# Shaping a minibinder interface against RaiA

The target is ribosome-associated translation inhibitor RaiA from a Bacteroidota bacterium: MNIKIQAVHFTPSEALSDRITRKLNKHFGHYPYIKDALVFLKVQENEPELKQIMEIRLRVPRAEFFAKTKDVNFYVALDENINKLRRQLEKYKQKVYANP

The starting design is a minibinder of 85 residues: MSEAEKKRKEASEAFFQEMIDLSLKVSPDTTDKDIEKLLKQLEKIFKKYIDLLDKKRVKRLYRWLKRVIKNGPKELREREAAENQ

Folding the sequences together gives this model.
């Protein structure tokens, strides 16, 4: 699966980038119809906490899955986003099998 | 904008950037020695900005990031271990 990671105003560490890539491939890499993943990383600057925002888009035939999580840590936000994307994937699979 | 407003804005931007840079160093690989270094850096940031900016806001972010540094690495390692069952 092709994965692109973009961070706003910072460079993500190798550890974070590797973890994002590894977990996305683990959960979604075995589906040949998932074309690519686009990951955006932002840190919230004007709030009382420096919330870490992760957005993930998964592109599939005739659809796009989108997940956005704001958490104190990107590693936790990644896990939450994966849960959101898995729910969307299950819905997509049901539609594909129901409407051949 | 006044010179005082400019200096306060510049200090605020620098404060947030230093706090962001520090928070991004928290990972599953962060060791106990790394935690000690990060906490020392956090104390320096706190002392540098506490009298330049809104004290309530600086104290709130300080307490938040202190907790993230102290507890974050263990929590992340526990999540990773649970996944590798």
């Amino acid at each position: 699966m092709n994965i692109k990671i973009q961070a706003v105003h910072f460079t993500p560490s190798e550890a974070l980038s590797d973890r994002i890539t590894r977990k996305l491939n683990k959960h979604f890499g075995h589906y040949p119809y998932i074309k690519d993943a686009l990951v955006f990383l932002k840190v919230q600057e004007n709030e009382p906490e420096l919330k870490q925002i992760m957005e993930i888009r998964l592109r599939v035939p005739r659809a796009e899955f989108f997940a956005k999580t704001k958490d104190v840590n990107f590693y936790v936000a990644l896990d939450e986003n994966i849960n959101k994307l898995r729910r969307q994937l299950e819905k997509y699979k049901q539609k594909v099998y129901a409407n051949p | 904008m006044s010179e005082a407003e400019k200096k306060r804005k510049e200090a605020s931007e620098a404060f947030f950037q230093e706090m962001i840079d520090l928070s991004l160093k928290v990972s599953p690989d962060t060791t106990d020695k790394d935690i000690e270094k990060l906490l020392k850096q956090l104390e320096k940031i706190f002392k540098k900005y506490i009298d330049l900016l809104d004290k309530k806001r600086v104290k709130r972010l300080y307490r938040w990031l202190k907790r993230v540094i102290k507890n974050g690495p263990k929590e992340l390692r526990e999540r990773e271990a649970a996944e590798n069952q």

The site on RaiA spans strands, loops and helices. The strands present hydrophobic Val43 and Leu50 among polar Gln44 and Gln52 and acidic Glu45 and Glu49. Loop residues include Phe10, Glu47, Pro48, Val72 and Asn73. The helices contribute Phe74, Tyr75, Val76 and Asp79, along with basic Arg19, Lys23 and Lys26.

All structures here are predicted, and every change in binding is computed from them rather than measured. Each variant is made from the best design so far, the incumbent, and compared with it.

## The binder's helix 3 and loop

L61H, in helix 3, ranks worse than the starting design. Neither protein is placed reliably on the target, so contacts cannot explain the result. In general, histidine is more polar than leucine and less inclined to form a helix.

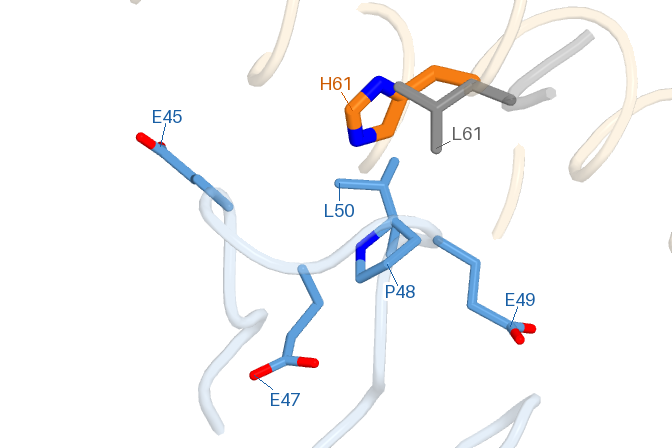
L61H is shown with target Glu45, Glu49 and Leu50, the old side chain in gray, the new one in orange and target residues in blue. In every panel, a dashed line is a polar contact in that particular model; the description keeps to bonds found in a majority of the models.

P28M, in a binder loop, is computed to be unfavorable. Replacing proline frees the backbone, which may loosen the loop, but there is no dependable binding geometry before or after to support that inference.

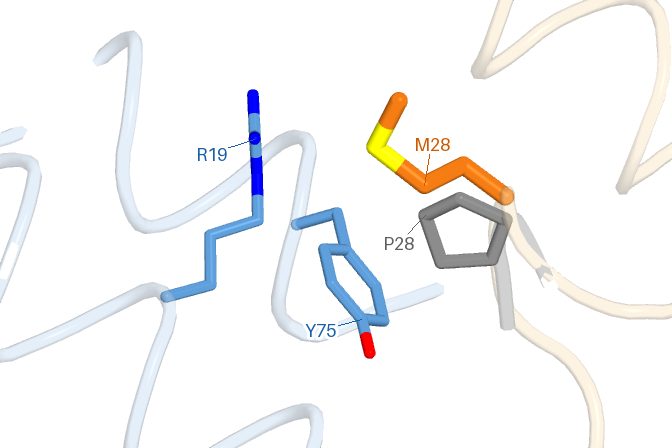
P28M is shown with target Arg19 and Tyr75.

R60Q is predicted to be tolerated, ranking about level with the incumbent. It removes a positive charge from helix 3 while keeping a polar side chain. The binder's placement remains uncertain, and Arg60 stays.

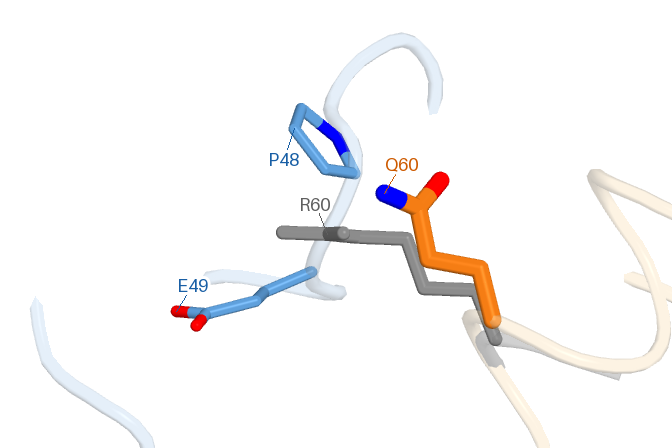
R60Q is shown with target Pro48 and Glu49.

E80G ranks worse. Late in helix 3, an acidic side chain gives way to glycine, whose flexibility tends to destabilize helices. With neither design docked convincingly, the effects of charge and flexibility cannot be separated.

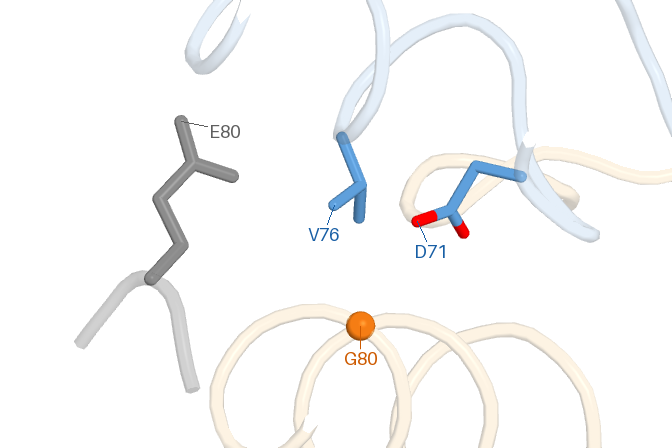
E80G is shown with target Asp71 and Val76, with the old binder laid onto the new pose.

R57M leaves the ranking essentially unchanged. Methionine preserves a long side chain in helix 3 but drops the charge, and the complex is still poorly defined. The starting design remains the incumbent.

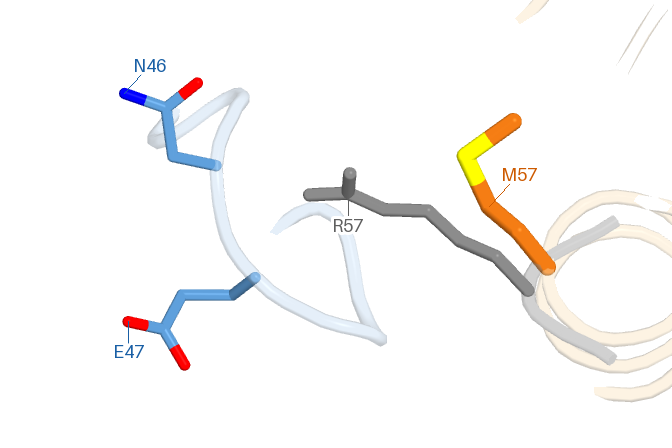
R57M is shown with target Asn46 and Glu47.

W64S is predicted to be advantageous. With tryptophan at this helix 3 position the binder has no settled placement, whereas with serine it docks, and Ser64 lies against target Glu49. A plausible reading is that the bulky indole obstructs an approach that a small polar side chain permits. This variant becomes the incumbent.

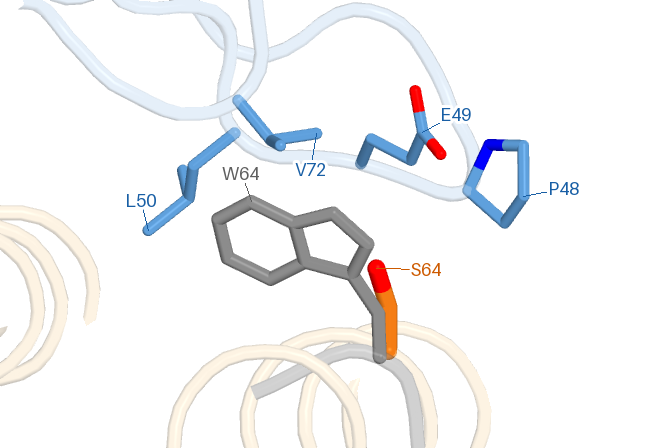
W64S is shown with target Pro48, Glu49, Leu50 and Val72.

## Helix 1 and the target's strands

F16A, in helix 1, is computed to be unfavorable. The binder's Phe16 rests against target Gln44, Glu45 and Leu50, while alanine only grazes Glu45. The salt bridge from binder Arg57 to target Glu45 also disappears. The ring probably both covers this surface and steadies the neighboring contacts, and Phe16 is retained.

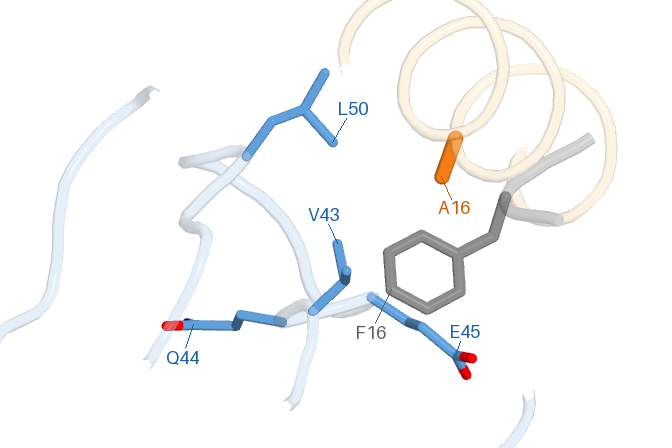
F16A is shown with target Val43, Gln44, Glu45 and Leu50.

M19F ranks far worse. Met19, a turn further along helix 1, makes only glancing contact with target Leu50, yet with phenylalanine the binder no longer docks reliably. A rigid ring may not fit where flexible methionine does, either at the interface or within the binder itself.

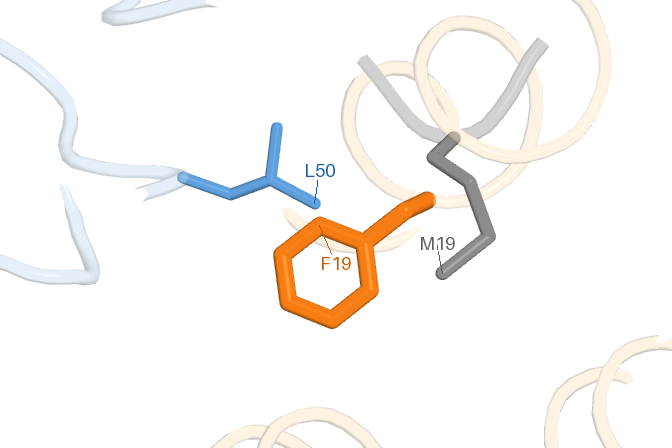
M19F is shown with target Leu50.

I20A ranks far better. Both isoleucine and alanine at this helix 1 position contact target Val43, so the visible gains lie elsewhere: binder Ser23 forms a backbone hydrogen bond to target Gln52, and binder Leu24 now meets Val43. Trimming the branched side chain seems to let the helix settle against the strands, and alanine's preference for helices may also help. The incumbent now carries I20A/W64S.

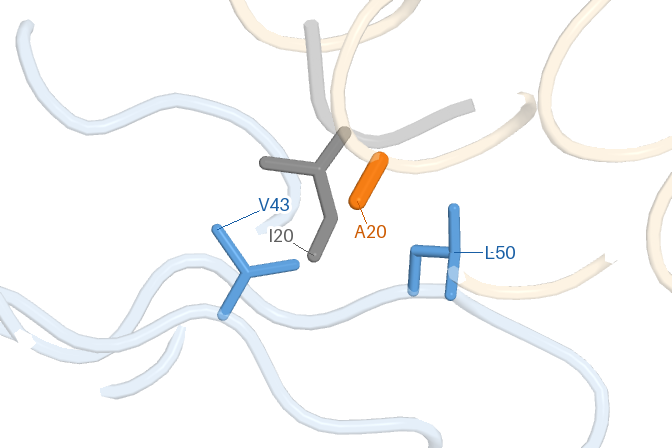
I20A is shown with target Val43 and Leu50.

M19Y is predicted to be severely damaging. The light contact between binder Met19 and target Leu50 again gives way to an uncertain complex. Phenylalanine and tyrosine fare alike in different backgrounds, which implicates the aromatic ring more than the hydroxyl. A sparse contact need not mean there is room to fill.

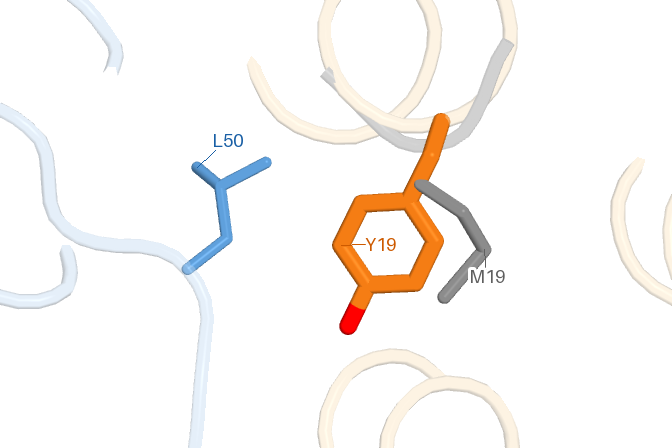
M19Y is shown with target Leu50.

## Along helix 3

R67Q is computed to be neutral. Neither arginine nor glutamine holds a persistent contact with the target here, consistent with a charge that contributes little to the interface. The mutation is not carried forward.

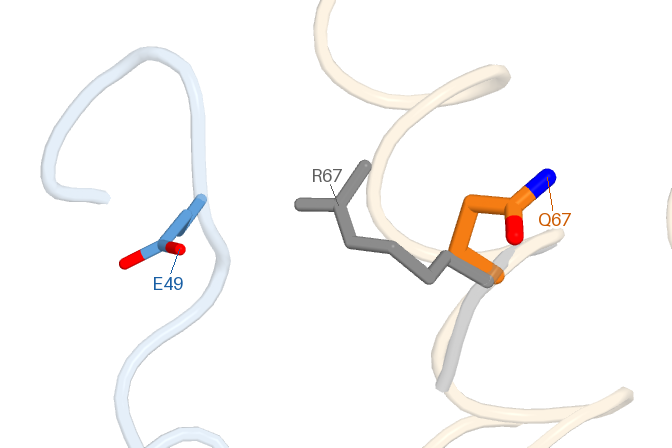
R67Q is shown with target Glu49.

N84W, next to the binder's C terminus, ranks about the same as the incumbent. Asparagine does not engage the target consistently, and neither does the much larger tryptophan. The extra hydrophobic surface apparently finds no partner, and Asn84 stays.

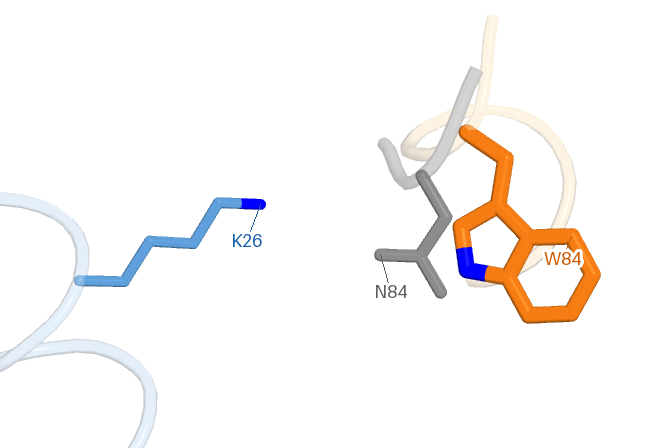
N84W is shown with target Lys26.

R60A is predicted to be tolerated, with no clear gain. Binder Arg60 lies against target Glu47 and Pro48 and forms a salt bridge with Glu47, whereas alanine keeps only the Pro48 contact. Meanwhile, binder Glu80 gains a salt bridge with target Arg22. The new pair may offset the loss, or the original pair may be worth little. The incumbent keeps Arg60.

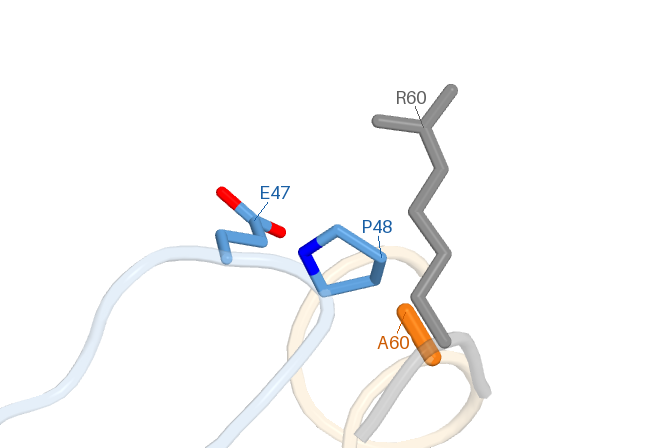
R60A is shown with target Glu47 and Pro48.

E83K is computed to be unfavorable. Binder Glu83 forms a salt bridge with target Lys23 but sits near the like charge of target Asp79. Lysine reverses this arrangement, touching and pairing with Asp79 while approaching positive Lys23. Binder Glu80 also ends up near Asp79. On balance, this mixed patch appears to suit an acid better, and Glu83 remains.

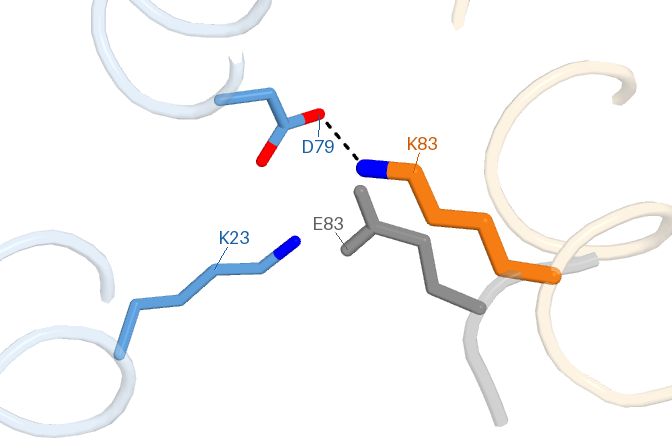
E83K is shown with target Lys23 and Asp79.

G72M ranks better. Binder Gly72 has no lasting contact with the target, while methionine reaches the target's loop at Asn73. The added packing may explain the gain, although replacing glycine could also stabilize helix 3. The incumbent becomes I20A/W64S/G72M.

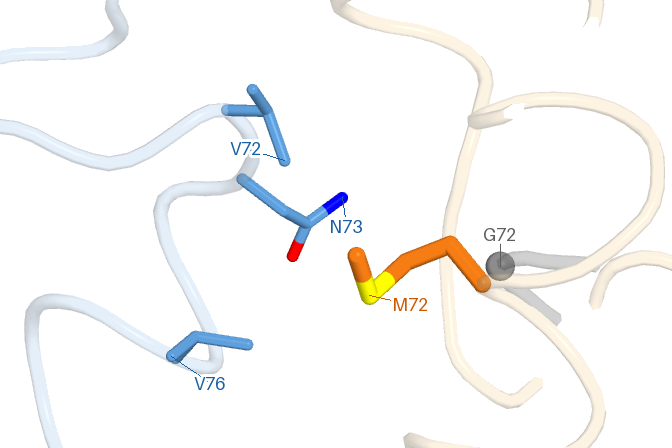
G72M is shown with target Val72, Asn73 and Val76.

S64H is predicted to be strongly damaging. Binder Ser64 sits against target Glu49, but histidine contacts target Val72 instead. The losses extend across the interface: binder Ser23 gives up its backbone hydrogen bond to target Gln52, and binder Arg60 and Leu61 lose their packing against target Glu47 and Glu45, respectively. Together with the tryptophan result, this suggests that a ring at position 64 displaces the binder. Ser64 is retained.

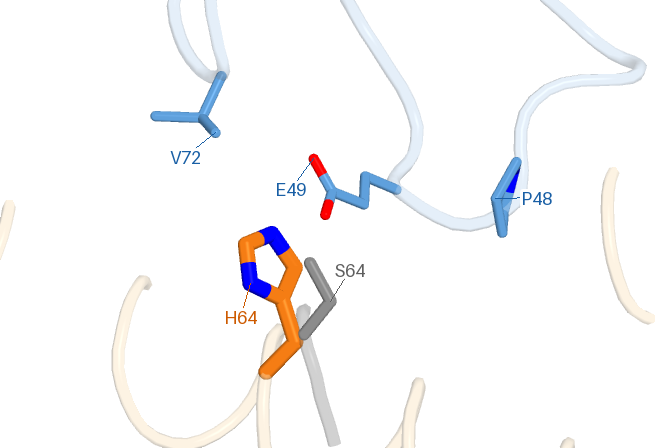
S64H is shown with target Pro48, Glu49 and Val72.

## The assembled interface

The best design overall carries I20A/W64S/G72M. It ranks far better than the starting design, and its interface is predicted with confidence.

Its sequence is: MSEAEKKRKEASEAFFQEMADLSLKVSPDTTDKDIEKLLKQLEKIFKKYIDLLDKKRVKRLYRSLKRVIKNMPKELREREAAENQ

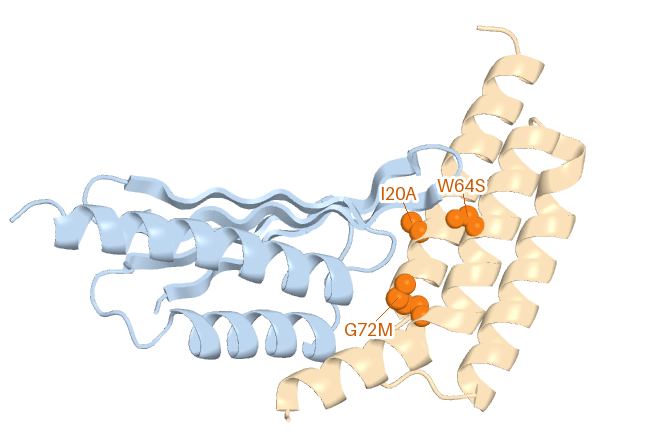
The whole complex is shown with the target in pale blue, the binder in pale orange and the side chains changed by I20A/W64S/G72M as orange spheres.

## What RaiA wants from a binder

The predictions favor a largely hydrophobic face on helix 1 against the target's strands. Binder Phe16 supplies a large side chain over target Val43, Gln44, Glu45 and Leu50, while position 20 does much better with small alanine than with isoleucine. Binder Ser23 hydrogen bonds to target Gln52, and binder Leu24 meets target Phe10, Val43 and Phe74, although neither position is tested by mutation. In the following loop, binder Pro28 rests on target Tyr75 and is preferred to methionine.

Along helix 3, the predictions favor leucine at 61 against target Glu45, Glu49 and Leu50, a small serine at 64, and methionine at 72 reaching target Asn73. Charge follows the target's surface. Binder Glu80 pairs with target Arg19, and binder Glu83 with target Lys23 and Lys26. Binder Arg57 and Arg60 pair with target Glu45 and Glu47, though Arg60 appears dispensable and Arg57 is varied only before a reliable complex emerges.

The changes to avoid most, according to the predictions, are aromatic rings at binder positions 19 and 64. Stripping the ring from position 16, putting histidine at 61 or glycine at 80, and reversing the charge at 83 are also computed to be unfavorable.